Student: The target is a bacterial cupin domain-containing protein: MSTFVKQSDVEQEQFDWGTIGWRCRPANTGAKSLVVMDVTLEPGEGHAFHRHDGQEEMIIIKQGSVTQFIEQKSTTLAAGDSVYLDAGVVHASYNDGEETAHLQVVIGPSLGEGGYGLVDVSAEEPWASIR

The starting nanobody is: QVQLQESGGGLEQPGGSLRLSCATSGVLVSEIIIGWYRQAPGKQRELVATFLLGGIKWYADFVEGRFTISRDNAKNTVYLQMNGLRPEDTAVYYCHALELPPRSIYAEEYWGQGTQVTVSS

Folding the sequences together gives this model.
């Protein structure tokens, strides 16, 4: 069902690597194919290597910058830049800069009421040896 | 405890067919993400095909319509029908499952022991 989502309605969830604002997922909007997250990374924070089996992902840098990995390749993405990740591709985002990074993340299709799931591979090779 | 047991691998000629089976216990195949990975010598594991939640099927681009994933909920078994086999399909094929706990973003991952598929060159 169509609904408005105000910033104050966006549920914030803290992790040891960053913060997710749940802008859109089945549990809050009834979305069937979309997940939209506001991700915040403070300087030195980062989401280590992981993948989403069967979900595509687009990450858009809204403020700040990140070192963005697609598997073992990396580049710096600044505000206005983005990355597309095919389903199952291992990736990571690190804020190696000096200001807070704000990312908007779009994932589809949604999976279950939480809409989103990941497999952390940061302890596995070759990923453990990269960062 | 979730257990995944593959069978059906073997030696085949180019253009041939094989059907892989994954007998599953400890969880219902209709309630998890379950499918197939493969790993060729010296290569990274790669997802081949999987059932997502809600019965949605996903296939890697390299499958090119040659493989079909299916499941039998009564037998709690997932299958991969592999047609039009090519030498580059030679790999160990793993049954692979993810459970998505309702209160966590982290999936719980399970692997079978693998079954060898060899396509002669």
């Amino acid at each position: 069902m169509s609904t408005f989502v105000k910033q104050s309605d966006v549920e914030q969830e803290q992790f040891d690597w960053g913060t997710i604002g749940w802008r859109c997922r089945p549990a809050n909007t009834g979305a069937k194919s979309l997940v939209v997250m506001d991700v915040t990374l403070e300087p030195g924070e980062g989401h280590a290597f992981h993948r989403h089996d069967g979900q595509e992902e687009m990450i858009i840098i809204k403020q700040g910058s990140v070192t963005q990995f697609i598997e073992q390749k990396s580049t710096t993405l600044a505000a206005g830049d983005s990355v597309y990740l095919d389903a199952g591709v291992v990736h990571a985002s690190y804020n190696d800069g000096e200001e807070t990074a704000h990312l908007q993340v779009v994932i589809g299709p949604s999976l279950g009421e939480g809409g989103y799931g990941l497999v952390d591979v940061s302890a596995e090779e070759p990923w453990a040896s990269i960062r | 405890q979730v257990q995944l047991q593959e069978s059906g691998g073997g030696l085949e000629q180019p253009g041939g067919s094989l059907r892989l089976s994954c007998a599953t216990s400890g969880v219902l195949v209709s309630e998890i993400i379950i499918g197939w990975y493969r790993q060729a010598p010296g290569k990274q594991r790669e997802l081949v095909a999987t059932f997502l939640l809600g019965g949605i099927k996903w296939y890697a681009d390299f499958v090119e319509g040659r493989f079909t994933i299916s499941r039998d909920n009564a037998k709690n078994t997932v299958y991969l029908q592999m047609n039009g086999l090519r030498p580059e399909d030679t790999a160990v094929y793993y049954c692979h499952a993810l459970e998505l706990p309702p209160r966590s973003i982290y999936a719980e991952e399970y692997w079978g022991q693998g079954t060898q598929v060899t396509v002669s060159s």

How does it sit, numbering each chain sequentially?

Tutor: Its CDR3 lies along target residues L118 and V119, reaching F15, W17 and W22. CDR1 and CDR2 meet the target's L111, and framework Y37 hydrogen-bonds to target R51 and D53. Every structure and binding outcome here is computed, with nothing measured.

Student: What does W58Y do in CDR2?

Tutor: It is predicted to be harmful. Tyrosine still rests on target G54 and A87, but binder L47 loses contact with target D53. Tryptophan's broader ring may cover this shallow patch better, and it stays.

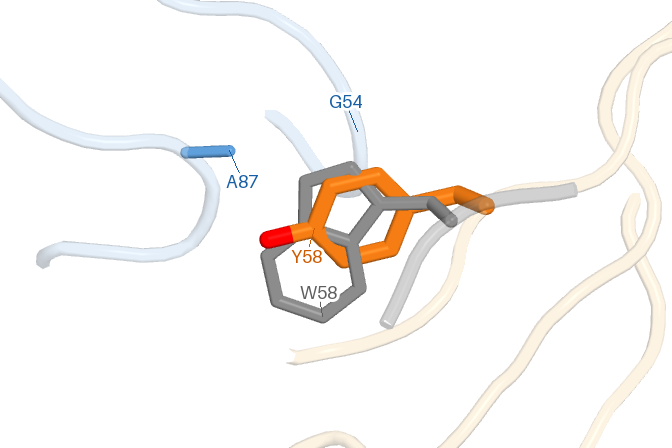
W58Y beside target G54 and A87, with the old side chain gray, the new one orange and target residues blue. Throughout, dashed lines are the polar contacts of just the one model drawn; only those that persist from model to model count as bonds in the text.

Student: And L98N in CDR3?

Tutor: This mutant scores below the parent sequence. Leucine lies against target D53 and V119; asparagine hydrogen-bonds to D53 but leaves V119. The new bond apparently cannot repay the lost nonpolar contact.

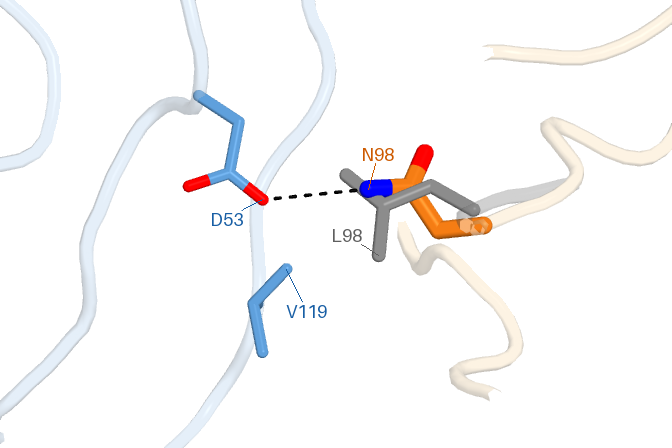
L98N with target D53 and V119.

Student: What about I105L?

Tutor: It is predicted to bind more weakly. Both isomers touch target F15, W22, Y116 and L118, but the backbone hydrogen bond to L118 disappears, as does binder Y106's bond to target W17. Isoleucine's branching near the backbone may hold the loop in register.

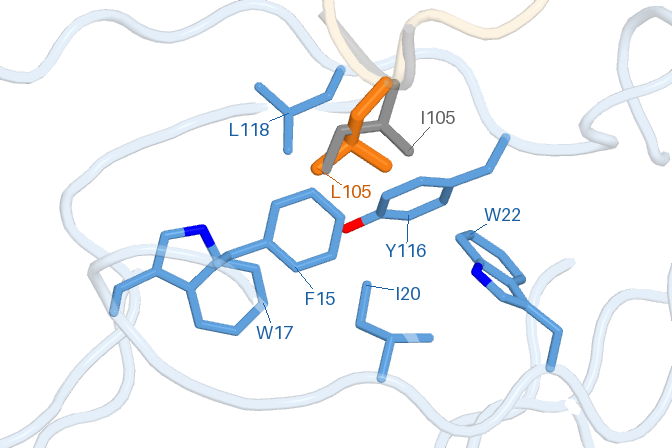
I105L among target F15, W17, W22, Y116 and L118.

Student: How does R103G fare?

Tutor: It is predicted to be helpful and joins the parent sequence. Neither residue makes a lasting target contact, so the interface offers no explanation. Glycine might ease a turn in CDR3.

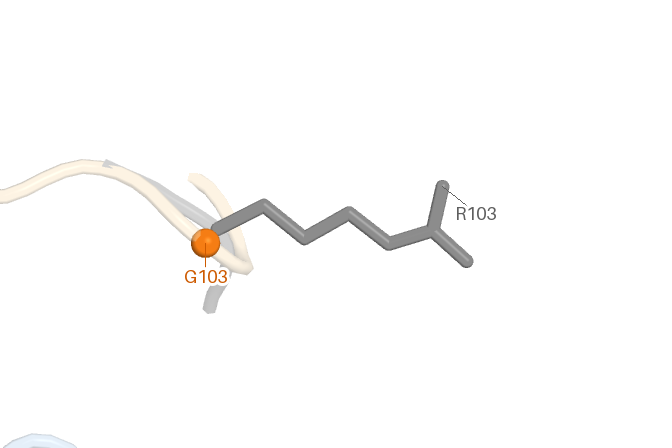
R103G, with no target residue near enough to draw.

Student: And L100F?

Tutor: The mutant scores above the parent sequence, so F100 is kept too. Leucine touches target L111, while phenylalanine also reaches G117. A flat ring can lie close to glycine's exposed backbone, which may outweigh two lost packing contacts: binder Y37 with target D53, and binder L52 with target L111.

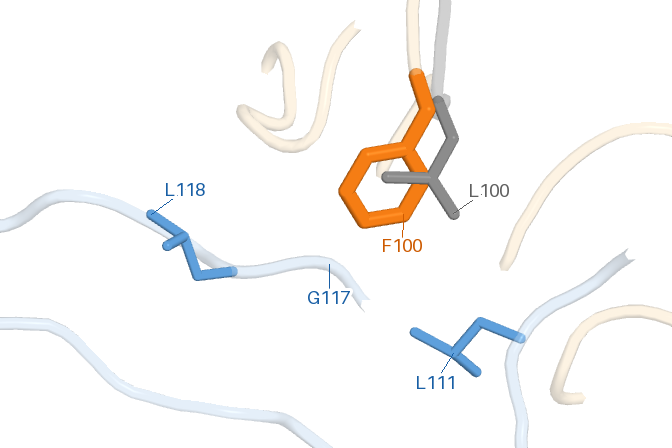
L100F near target L111, G117 and L118.

Student: What happens with Y106G?

Tutor: It is predicted to be very harmful. Tyrosine leans on target F15 and L118 and hydrogen-bonds to W17. Glycine offers neither ring nor hydroxyl, and the complex can no longer be modelled with confidence, suggesting that Y106 is an anchor.

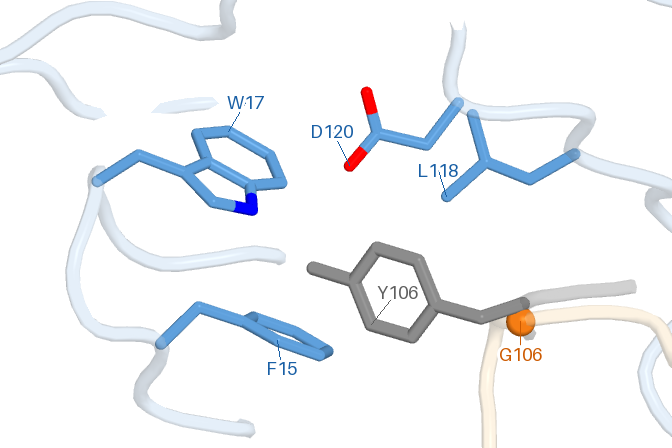
Y106G with target F15, W17, L118 and D120.

Student: And E109G?

Tutor: It scores far below the parent sequence. Glutamate forms a salt bridge with target R51, and with glycine no reliable binding arrangement emerges. The bridge seems worth more than any relief from the like charge of nearby target E124.

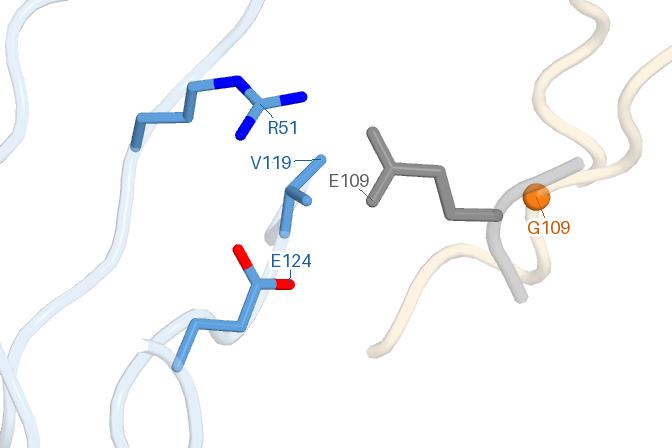
E109G with target R51, V119 and E124.

Student: What does L52S do in CDR2?

Tutor: This mutant is predicted to bind much more weakly. Leucine sits against target G54, whereas the small, polar serine only grazes S110 and L111. Binder I56 gains contact with target P109 and binder Y37 with target D53, but that seems not to replace leucine's fit.

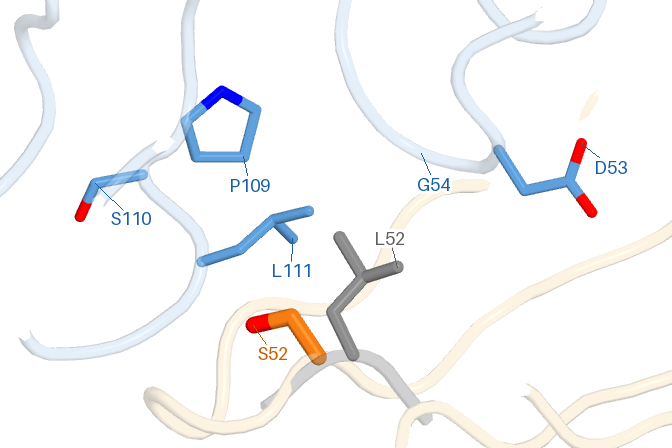
L52S near target G54, S110 and L111.

Student: What about A107V?

Tutor: It is predicted to be very harmful. Alanine's backbone hydrogen-bonds to that of target L118, and with valine the nanobody's placement becomes uncertain. Branching so near the backbone may crowd that pairing.

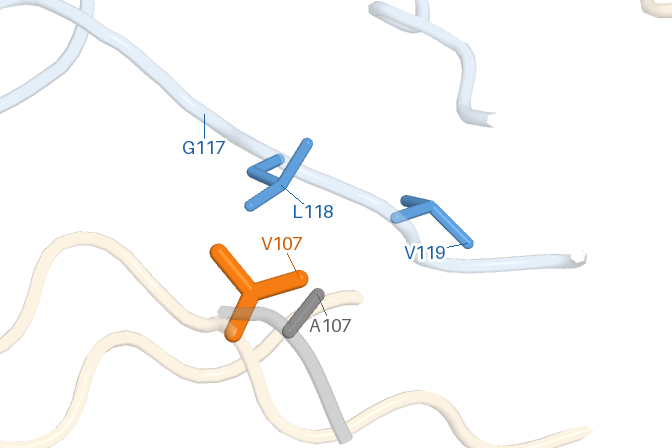
A107V beside target G117, L118 and V119.

Student: And L52F?

Tutor: It scores far below the parent sequence. The ring keeps target G54 and adds D53 and L111, but binder L53 loses target L111, and binder E109 comes near the like-charged target D53. The extra bulk may shift its neighbors unfavorably.

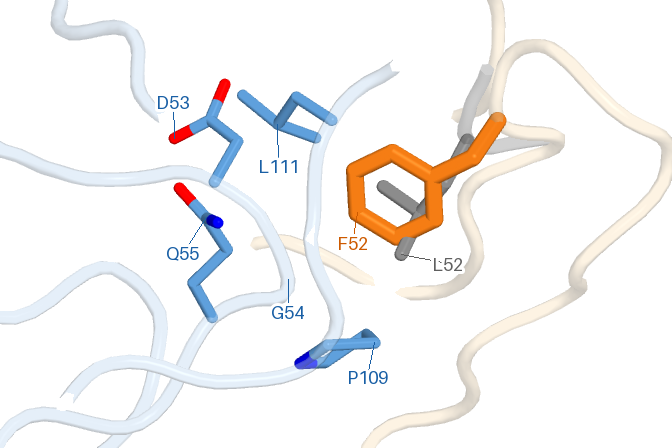
L52F with target D53, G54 and L111.

Student: How about L52D?

Tutor: The mutant is predicted to bind much more weakly. Aspartate gives up target G54 and finds no steady partner, while binder E109 again nears target D53. With serine and phenylalanine also faring badly, this position seems to need both leucine's nonpolar character and its size.

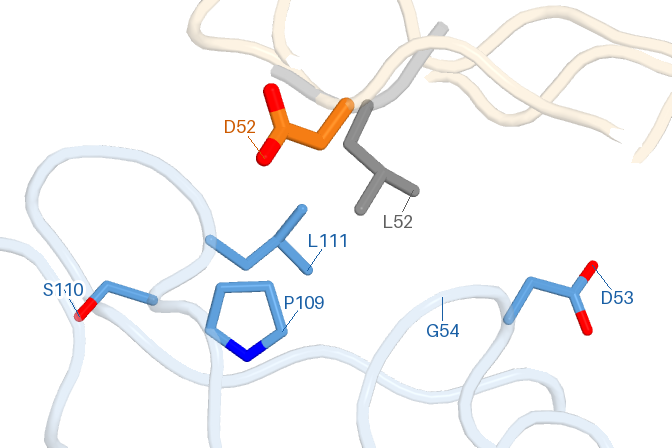
L52D near target D53, G54 and L111.

Student: What does L98I do?

Tutor: It is predicted to be very harmful, so L98 stays. Isoleucine touches the same target D53 and V119, and the contacts explain little beyond binder E109 approaching target D53. Since asparagine also falls short, leucine's shape probably matters along with its hydrophobicity.

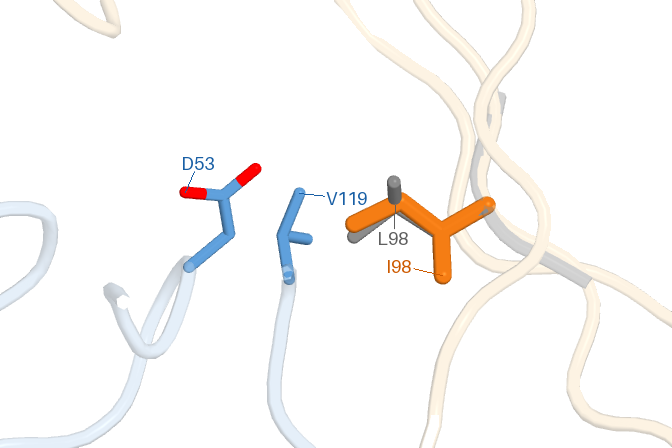
L98I with target D53 and V119.

Student: And A107Y?

Tutor: It scores below the parent sequence, by less than valine does. Tyrosine keeps the backbone bond to target L118 and adds packing on G117, L118 and V119, while binder I33 loses target L111. The backbone pairing may accommodate a ring more easily than valine's branch, but alanine seems to fit best and remains.

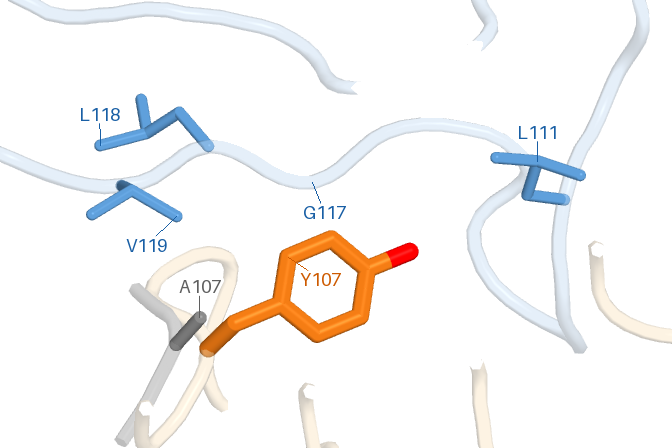
A107Y with target L111, G117, L118 and V119.

Student: What about I33N in CDR1 together with G55D in CDR2?

Tutor: The pair is predicted to be helpful, and both enter the parent sequence. Isoleucine rests on target L111, whereas asparagine just brushes D53 and L111. Binder position 55 has no steady contact before or after, and binder I56 gains target P109. A small resettling of CDR2 could be responsible, but neither edit can be credited alone.

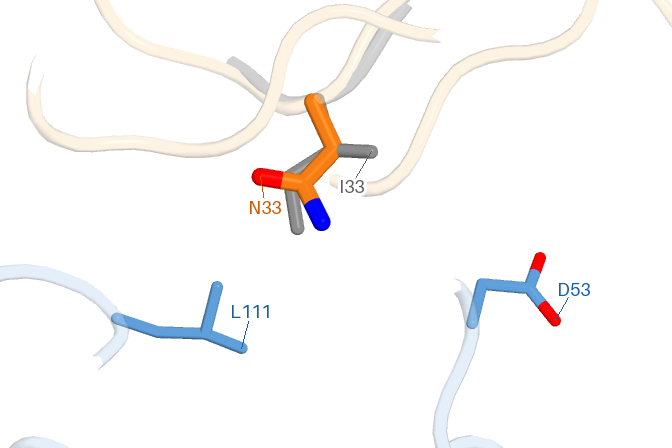
I33N near target D53 and L111.

Student: And N33S?

Tutor: This mutant is predicted to bind more weakly, so N33 stays. Serine loses even the light contact with target D53 and L111, and binder I56 leaves target P109. Asparagine may help position CDR2, though this does not show that it beats isoleucine on its own.

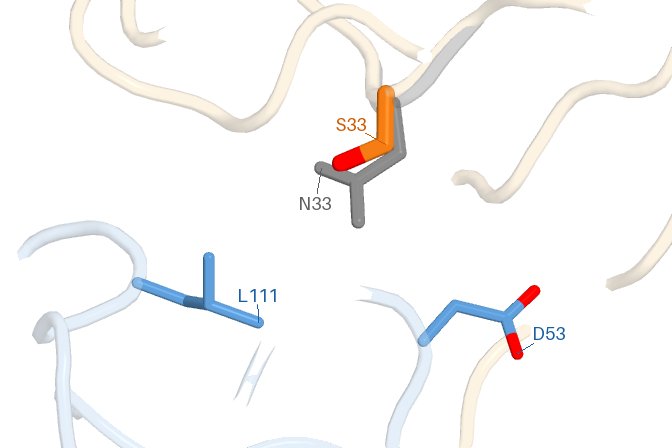
N33S near target D53 and L111.

Student: Which design comes out best overall?

Tutor: The one carrying I33N, G55D, L100F and R103G. It scores far above the start and has a confidently predicted interface: QVQLQESGGGLEQPGGSLRLSCATSGVLVSEINIGWYRQAPGKQRELVATFLLGDIKWYADFVEGRFTISRDNAKNTVYLQMNGLRPEDTAVYYCHALEFPPGSIYAEEYWGQGTQVTVSS

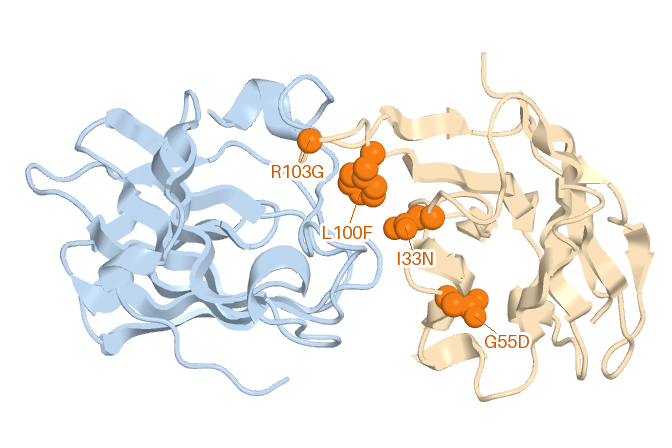
The final complex, with the target pale blue, the binder pale orange and side chains that differ from the start as orange spheres.

Student: So what does this target want from a binder?

Tutor: The predictions favor a CDR3 whose backbone pairs with target L118 through binder I105 and a small A107. Around that pairing, they favor isoleucine at 105 against the target's aromatic cluster, tyrosine at 106 to bond with target W17, and an acid at 109 facing target R51. Leucine suits binder position 98, over target D53 and V119, and an aromatic ring suits 100, over target L111 and G117.

In CDR2, they favor L52 and the broad W58 against target G54, alongside framework Y37's hydrogen bonds to target R51 and D53. Away from the main contacts, they favor G103 and the pairing of N33 with D55.

They argue against glycine at binder 106 or 109, larger residues at 107, polar or bulkier ones at 52, and swapping leucine and isoleucine at 98 or 105. Added contacts alone do not promise tighter predicted binding, as L52F and A107Y show.